Interviewer: What is the target?

Designer: Ribonuclease VapC from Gammaproteobacteria, possibly just one domain of it.

Interviewer: And the site?

Designer: A mostly helical surface near the N-terminus, together with neighbouring loops and the chain's tail. All structures and outcomes here are model predictions, untested by experiment.

Interviewer: The target sequence is: MLDTNIVSYFFRKNETVLAKLNAISLENLCISSITAAELIYGAEKRKNAKLSEMVALFLASMEIYDWNYVVAQRYGKLRAELEKSGNVMGNLDLMIAAHALSQNCILVTNDNAFQMIQNLNIENWTLMK

The starting binder, a nanobody numbered sequentially along its chain, is: EVQLQESGGGLVQAGGSLRLSCAASGSISDALLVGWYRQAPGKQREVVAVIFSSGSIEYVDSVKGRFTISRDNAKNTVYLQMNSLKPEDTAVYYCNVRFSESLLQGEWGKGTLVTVSS

Modelled complex:
């Protein structure tokens, strides 16, 4: 499951992200509908026809998992646990983390903050290892 | 449309060397990246070494200093020199050539098996 930052690196033609992505079959890639929403918002905000076309082509080729009630149950528990331990994470990032856990996906991100989430499998494709 | 054929795999003892070759049926000079990937049994395919169109070369950390990627555009061939082989290098090795920035993967070879015995 790719986060929004990794998709942004892909759009910017980051060489390491391209090489890492190239190893993975397209049917094994996915994004959360939350990531899709962030990409669509970014395109609508910028009013750039080229960016809008690039986002549309990307979303058309991706497996997009709906953020649903089952994910919401995991999100609510996860957020309550993090707040009790005094940890703070952005709401959208936490929604994506809960989604990756619910789908039993590897979360692909360059944000080390996700390491605070127990049982979340993380890969950073901005690093060659 | 380019077809890729890997060769040079086989059985080798730990500490040994192999040289893999990947012959392309057409020009690879315009490729965005050319590279070697590997897949061990029960694992995902991973990057081993890549040459980017910028001329940059990158290796996965586990092979740095042991493996060398090179290319010969005149022969449309990509090479992987593998030295100081370890049992954990055992995998099917794939050649890849990518011409496009799209999510569609580039051209892949059929793979060549490398087995490193302890």

That is our baseline, and all mutations are in the binder. What does E58Y do in CDR2, where the glutamate rests against target M128?

Designer: It is predicted to be damaging. Tyrosine still meets M128, and binder E101 gains contact with target F10, but framework V47 loses target K20 and M128. The bulky ring may nudge the framework away.

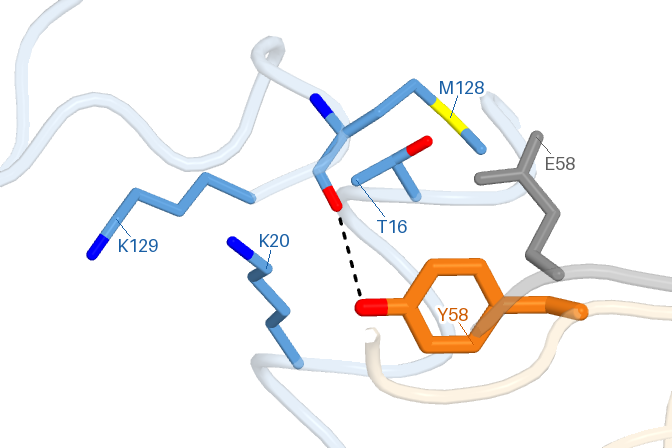
E58Y near target T16, K20, M128 and K129, with the old side chain gray, the new one orange and target residues blue. These views use one predicted model apiece and draw its polar contacts as dashes; only those that persist from model to model count as bonds in the text.

Interviewer: Consider V50T+S54A+L103V. In CDR2, V50 touches target A19 and S54 hydrogen-bonds to target E15. In CDR3, L103 nestles among target F10, L21, L26, F58 and M62.

Designer: This mutant is expected to be a much weaker binder, and it cannot be placed reliably on the target. It makes a nonpolar contact more polar, removes a hydroxyl and shortens a hydrophobic anchor; any of these could be responsible.

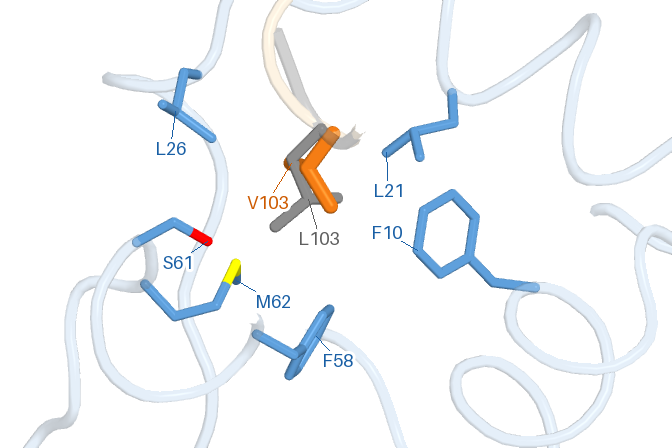
L103V with target F10, L21, L26, F58 and M62.

Interviewer: What about F52Q? That CDR2 ring lies against target E15 and A19.

Designer: The mutation is predicted to be severely damaging. Glutamine keeps E15 but loses A19, and hydrogen bonding to E15 shifts from binder S54 to S53. A flexible polar chain probably cannot replace the ring's flat cover over the helix.

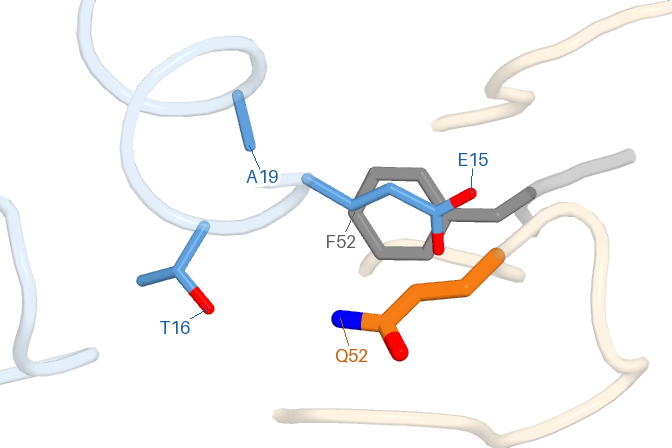
F52Q beside target E15, T16 and A19.

Interviewer: And E58D+E101D+Q105L? E58 touches target M128. In CDR3, E101 forms a salt bridge with target K13, and Q105 hydrogen-bonds to the backbone of target N22 and I24.

Designer: The combination is predicted to be tolerated, with no real change, so the baseline stays. The aspartates keep the M128 contact and the salt bridge, while L105 has no stable partner. The glutamine's bonds seem dispensable in this combination.

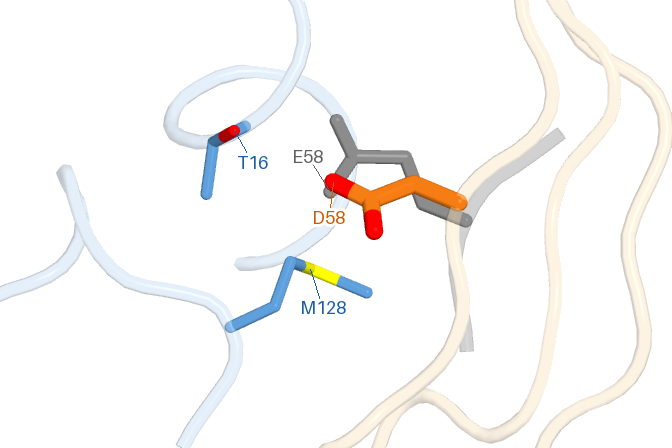
E58D near target T16 and M128.

Interviewer: How does F52Y fare, again at the ring over target E15 and A19?

Designer: It is predicted to be advantageous and becomes the baseline. Tyrosine preserves both contacts and adds a hydrogen bond to the E15 backbone. The likely benefit is a polar attachment gained without sacrificing the ring's fit.

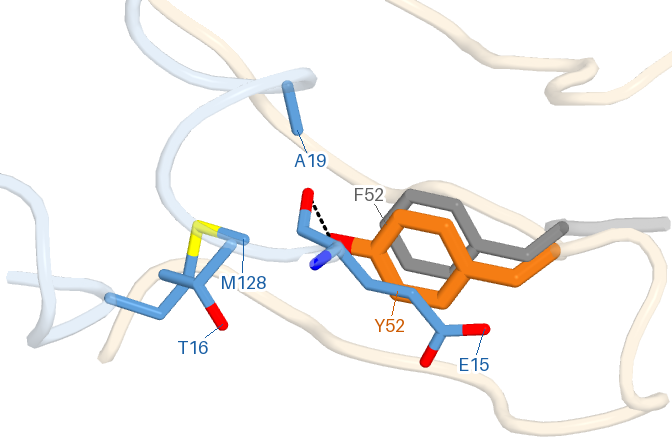
F52Y with target E15, T16, A19 and M128.

Interviewer: Take S54R+E58M+N96H. S54 bonds to target E15, E58 now bonds to target T16 while touching M128, and N96 in CDR3 bonds to target N22.

Designer: We expect a far weaker binder, with no dependable binding arrangement. Three hydrogen-bonding residues change together, two becoming larger, so crowding or lost bonds are plausible, but no single mutation can be blamed.

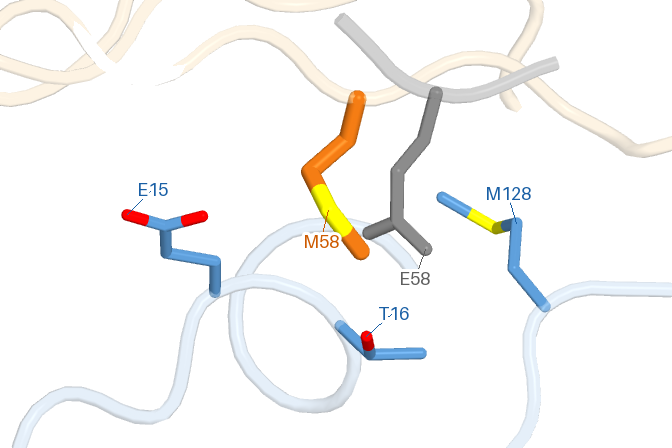
E58M near target E15, T16 and M128.

Interviewer: What happens with Y52L+N96T+L104P? Y52 covers target E15 and A19, N96 bonds to target N22, and L104 in CDR3 only grazes target L26.

Designer: Together they are predicted to be highly damaging. L52 retains only its packing against E15, T96 scarcely reaches N22, and P104 makes no lasting contact. Binder E58 leaves target T16 and approaches the like-charged E15. New hydrogen bonds from binder S56 to E15 and binder D61 to target M128 apparently cannot compensate.

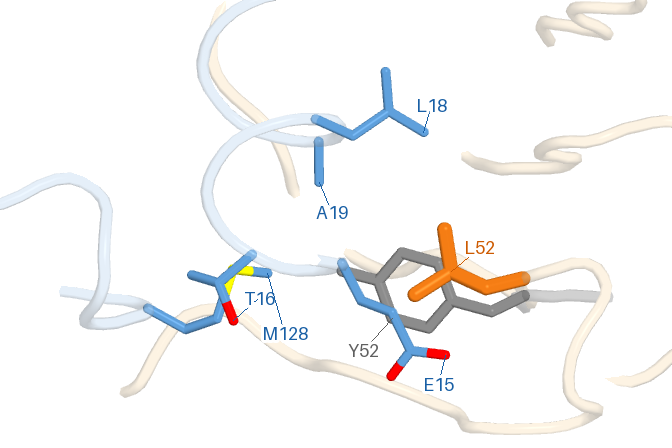
Y52L with target E15, T16, L18 and A19.

Interviewer: And Y52W, replacing the tyrosine that covers target A19 and bonds to the E15 backbone?

Designer: A much weaker binder is expected. Tryptophan touches target E15 and L18, giving up A19 and the hydrogen bond. Binder R98 loses L18, and binder E58 nears E15's negative charge, although D61 gains a backbone bond to target M128. The double ring seems too large to sit as tyrosine does.

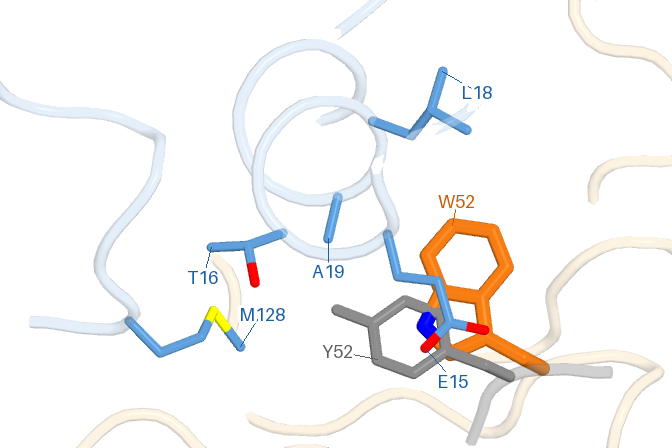
Y52W with target E15, L18 and A19.

Interviewer: Suppose we make L33I+Y52W+Y59R. L33 in CDR1 touches target A19, Y52 lies over target E15 and A19, and Y59 in CDR2 brushes target M128.

Designer: That is predicted to be very damaging, and no trustworthy complex emerges. Y52W alone could account for it, so we learn little about the other two.

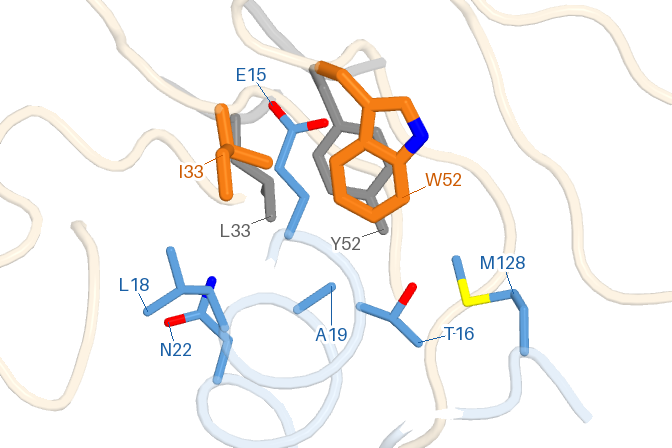
Y52W and L33I near target E15, L18, A19 and N22.

Interviewer: What does L33N do, at the leucine against target A19?

Designer: The mutant is expected to be a far weaker binder. Asparagine only skims target L18, A19 and N22. Binder Y52 loses A19 and its bond to E15, and S54 loses its E15 bond too. Leucine's nonpolar bulk probably helps seat CDR2 as well as covering the alanine.

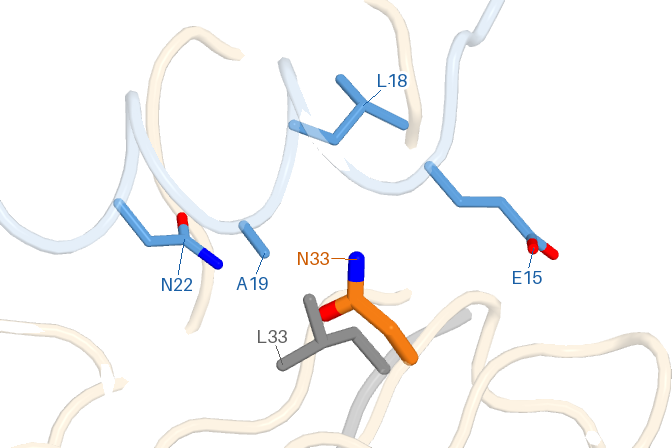
L33N with target E15, L18, A19 and N22.

Interviewer: How about S54T, where serine hydrogen-bonds to target E15?

Designer: It is predicted to be tolerated, leaving the baseline unchanged. Threonine keeps a hydroxyl and the bond, which likely explains the similar result, though framework W108 loses contact with target N22.

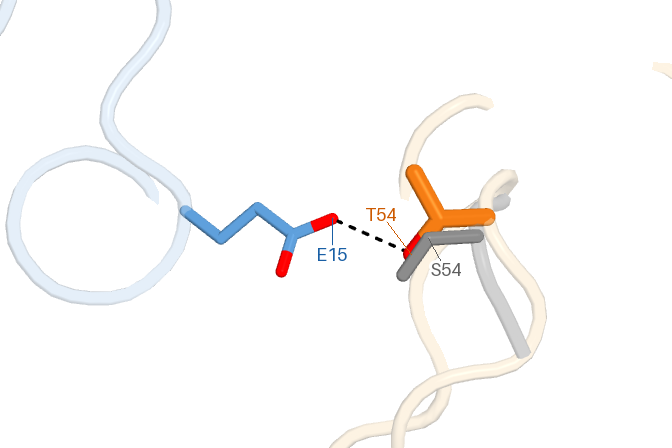
S54T beside target E15.

Interviewer: Now L33G+S54D+S56Y. L33 meets target A19, S54 bonds to target E15, and S56 in CDR2 lightly touches E15.

Designer: The prediction is that this is severely damaging, with the binder's placement left uncertain. Glycine removes the side chain covering A19, and aspartate could repel E15, but their effects cannot be separated from the tyrosine's.

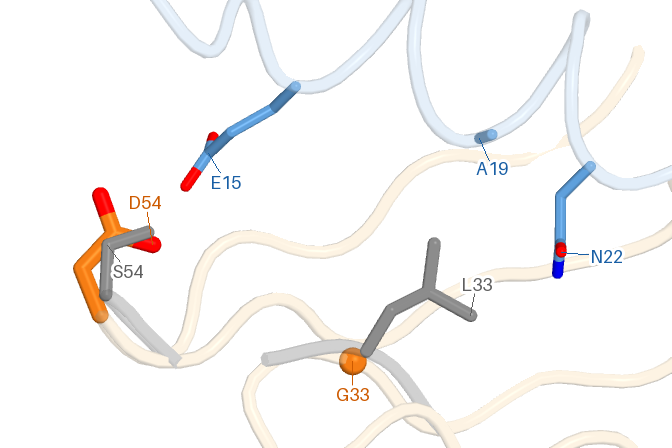
L33G and S54D near target E15, A19 and N22, with the mutant laid onto the baseline's pose.

Interviewer: What of L32V in CDR1? That leucine has no consistent target contact.

Designer: This mutant is expected to be a stronger binder and is the new baseline. Valine just grazes target L18, too little to explain the gain. An effect on loop shape is possible.

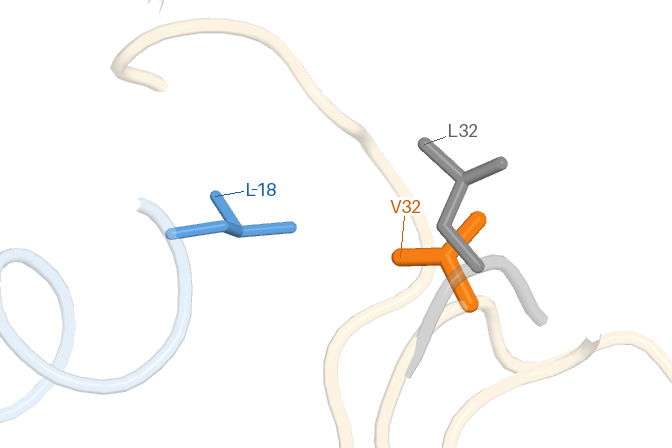
L32V near target L18.

Interviewer: Consider Y52F+E58D+R98Y. Y52 bonds to target E15 and covers A19, E58 engages target T16 and M128, and R98 in CDR3 touches target L18 and bonds to N22.

Designer: A weaker binder is expected. All three keep their packing but lose their hydrogen bonds. Binder L104 gains target F10, L26 and F58, while binder E101 loses target K13 and framework V60 loses target K129. The extra hydrophobic contact seems not to repay the polar losses.

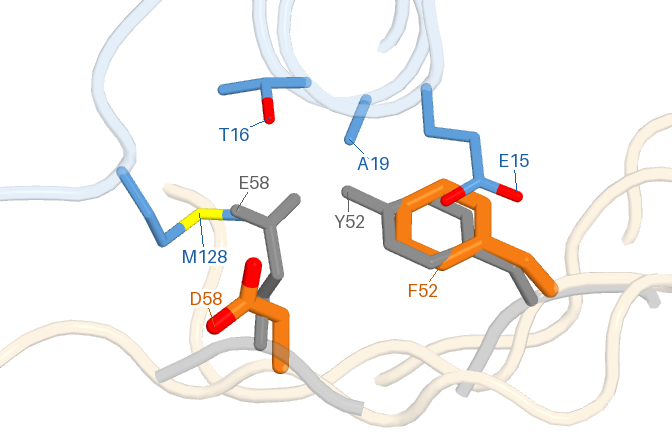
Y52F and E58D with target E15, T16, A19 and M128.

Interviewer: And N96S+E101D+S102T, all in CDR3? N96 bonds to target N22, E101 pairs with target K13, and S102 brushes target F10.

Designer: The set is predicted to be advantageous, and all three carry forward into the baseline. The hydrogen bond, salt bridge and light F10 contact all persist, so the contacts do not explain the improvement. Shorter side chains at 96 and 101 might hold their partners more neatly, but none of the three can be credited individually.

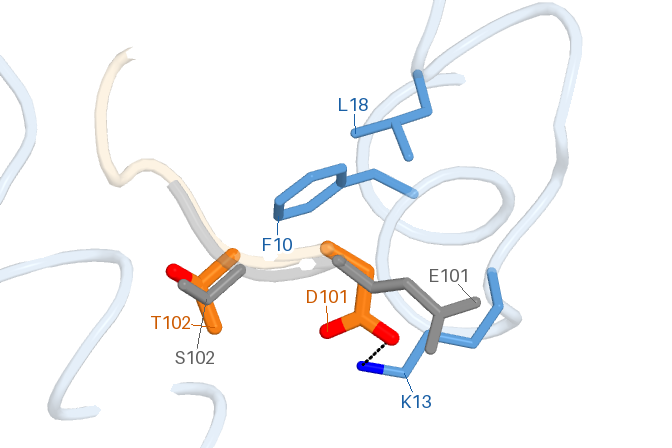
E101D and S102T near target F10, K13 and L18.

Interviewer: What does S96H do to the serine that bonds to target N22?

Designer: It is predicted to be damaging. Histidine keeps the bond and also presses against N22, yet framework V47 loses target K20 and W108 loses target A23. The ring may prop the surfaces apart.

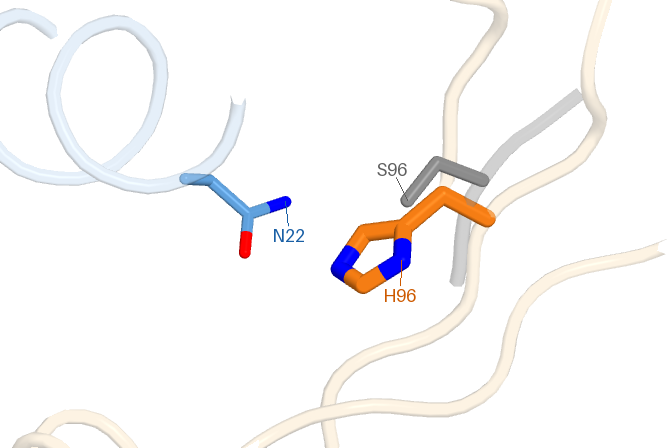
S96H beside target N22.

Interviewer: Take Y52N+S96E+L103R. Y52 covers target E15 and A19, S96 bonds to target N22, and L103 sits among target F10, L21, F58 and M62.

Designer: This is expected to be a much weaker binder, with no credible position on the target. Losing the ring, enlarging residue 96 and pushing a charge into a hydrophobic patch could each contribute.

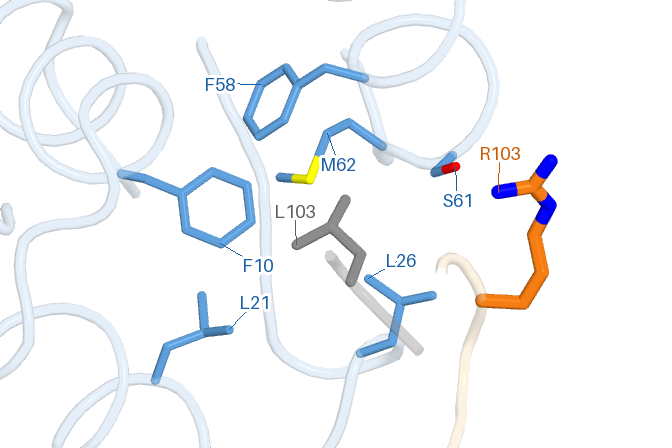
L103R among target F10, L21, F58 and M62, with the mutant laid onto the baseline's pose.

Interviewer: How does S54T fare on this baseline, where serine still bonds to target E15?

Designer: Again it is predicted to be tolerated, with no clear gain, so serine stays. Threonine makes the same bond, suggesting there is room for its extra methyl group.

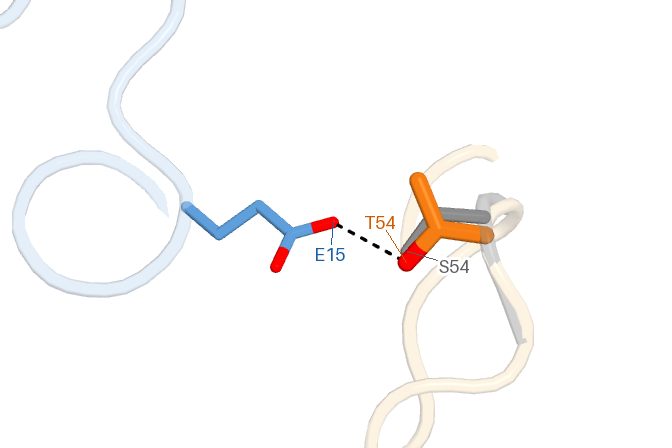
S54T with target E15.

Interviewer: Which design comes out best overall?

Designer: The one carrying L32V+F52Y+N96S+E101D+S102T. It is expected to be a much stronger binder than the start, and its interface is predicted with confidence. Its sequence is: EVQLQESGGGLVQAGGSLRLSCAASGSISDAVLVGWYRQAPGKQREVVAVIYSSGSIEYVDSVKGRFTISRDNAKNTVYLQMNSLKPEDTAVYYCSVRFSDTLLQGEWGKGTLVTVSS

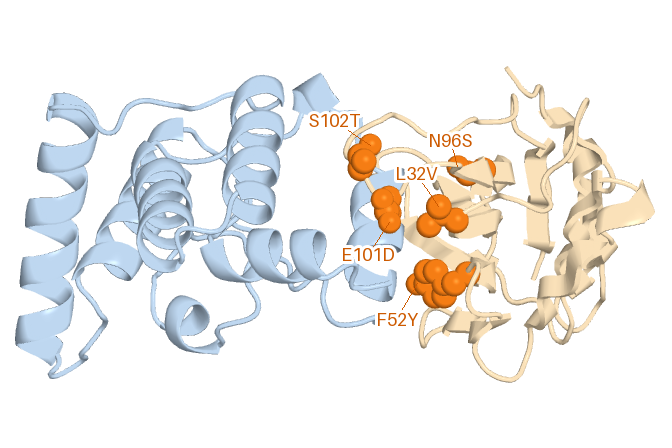
The whole final complex, with the target pale blue, the binder pale orange and side chains that differ from the start as orange spheres.

Interviewer: So what does this target want from a binder?

Designer: The predictions favor close, nonpolar cover over target A19, supplied by binder L33, V50 and Y52. Tyrosine does best at 52, where it also bonds to the target's E15 backbone, and serine or threonine at 54 suits that glutamate. Valine is preferred to leucine at 32, for unclear reasons.

Around target N22, they favor hydrogen bonds from binder Y37, R98 and a small polar residue at 96. An acid at 101 pairs with target K13, and leucine at 103 occupies the hydrophobic patch of target F10, L21, F58 and M62, though neither position is changed alone. Binder E58 bonds to target T16, while framework V47, V60 and D61 hold the target's tail.

The predictions argue against asparagine at 33, glutamine or tryptophan at 52, tyrosine at 58 and histidine at 96. More tentatively, avoid negative charge near target E15 and any charge in the hydrophobic patch. Added bulk tends to cost contacts elsewhere, so the favored changes are small ones that preserve existing packing and hydrogen bonds.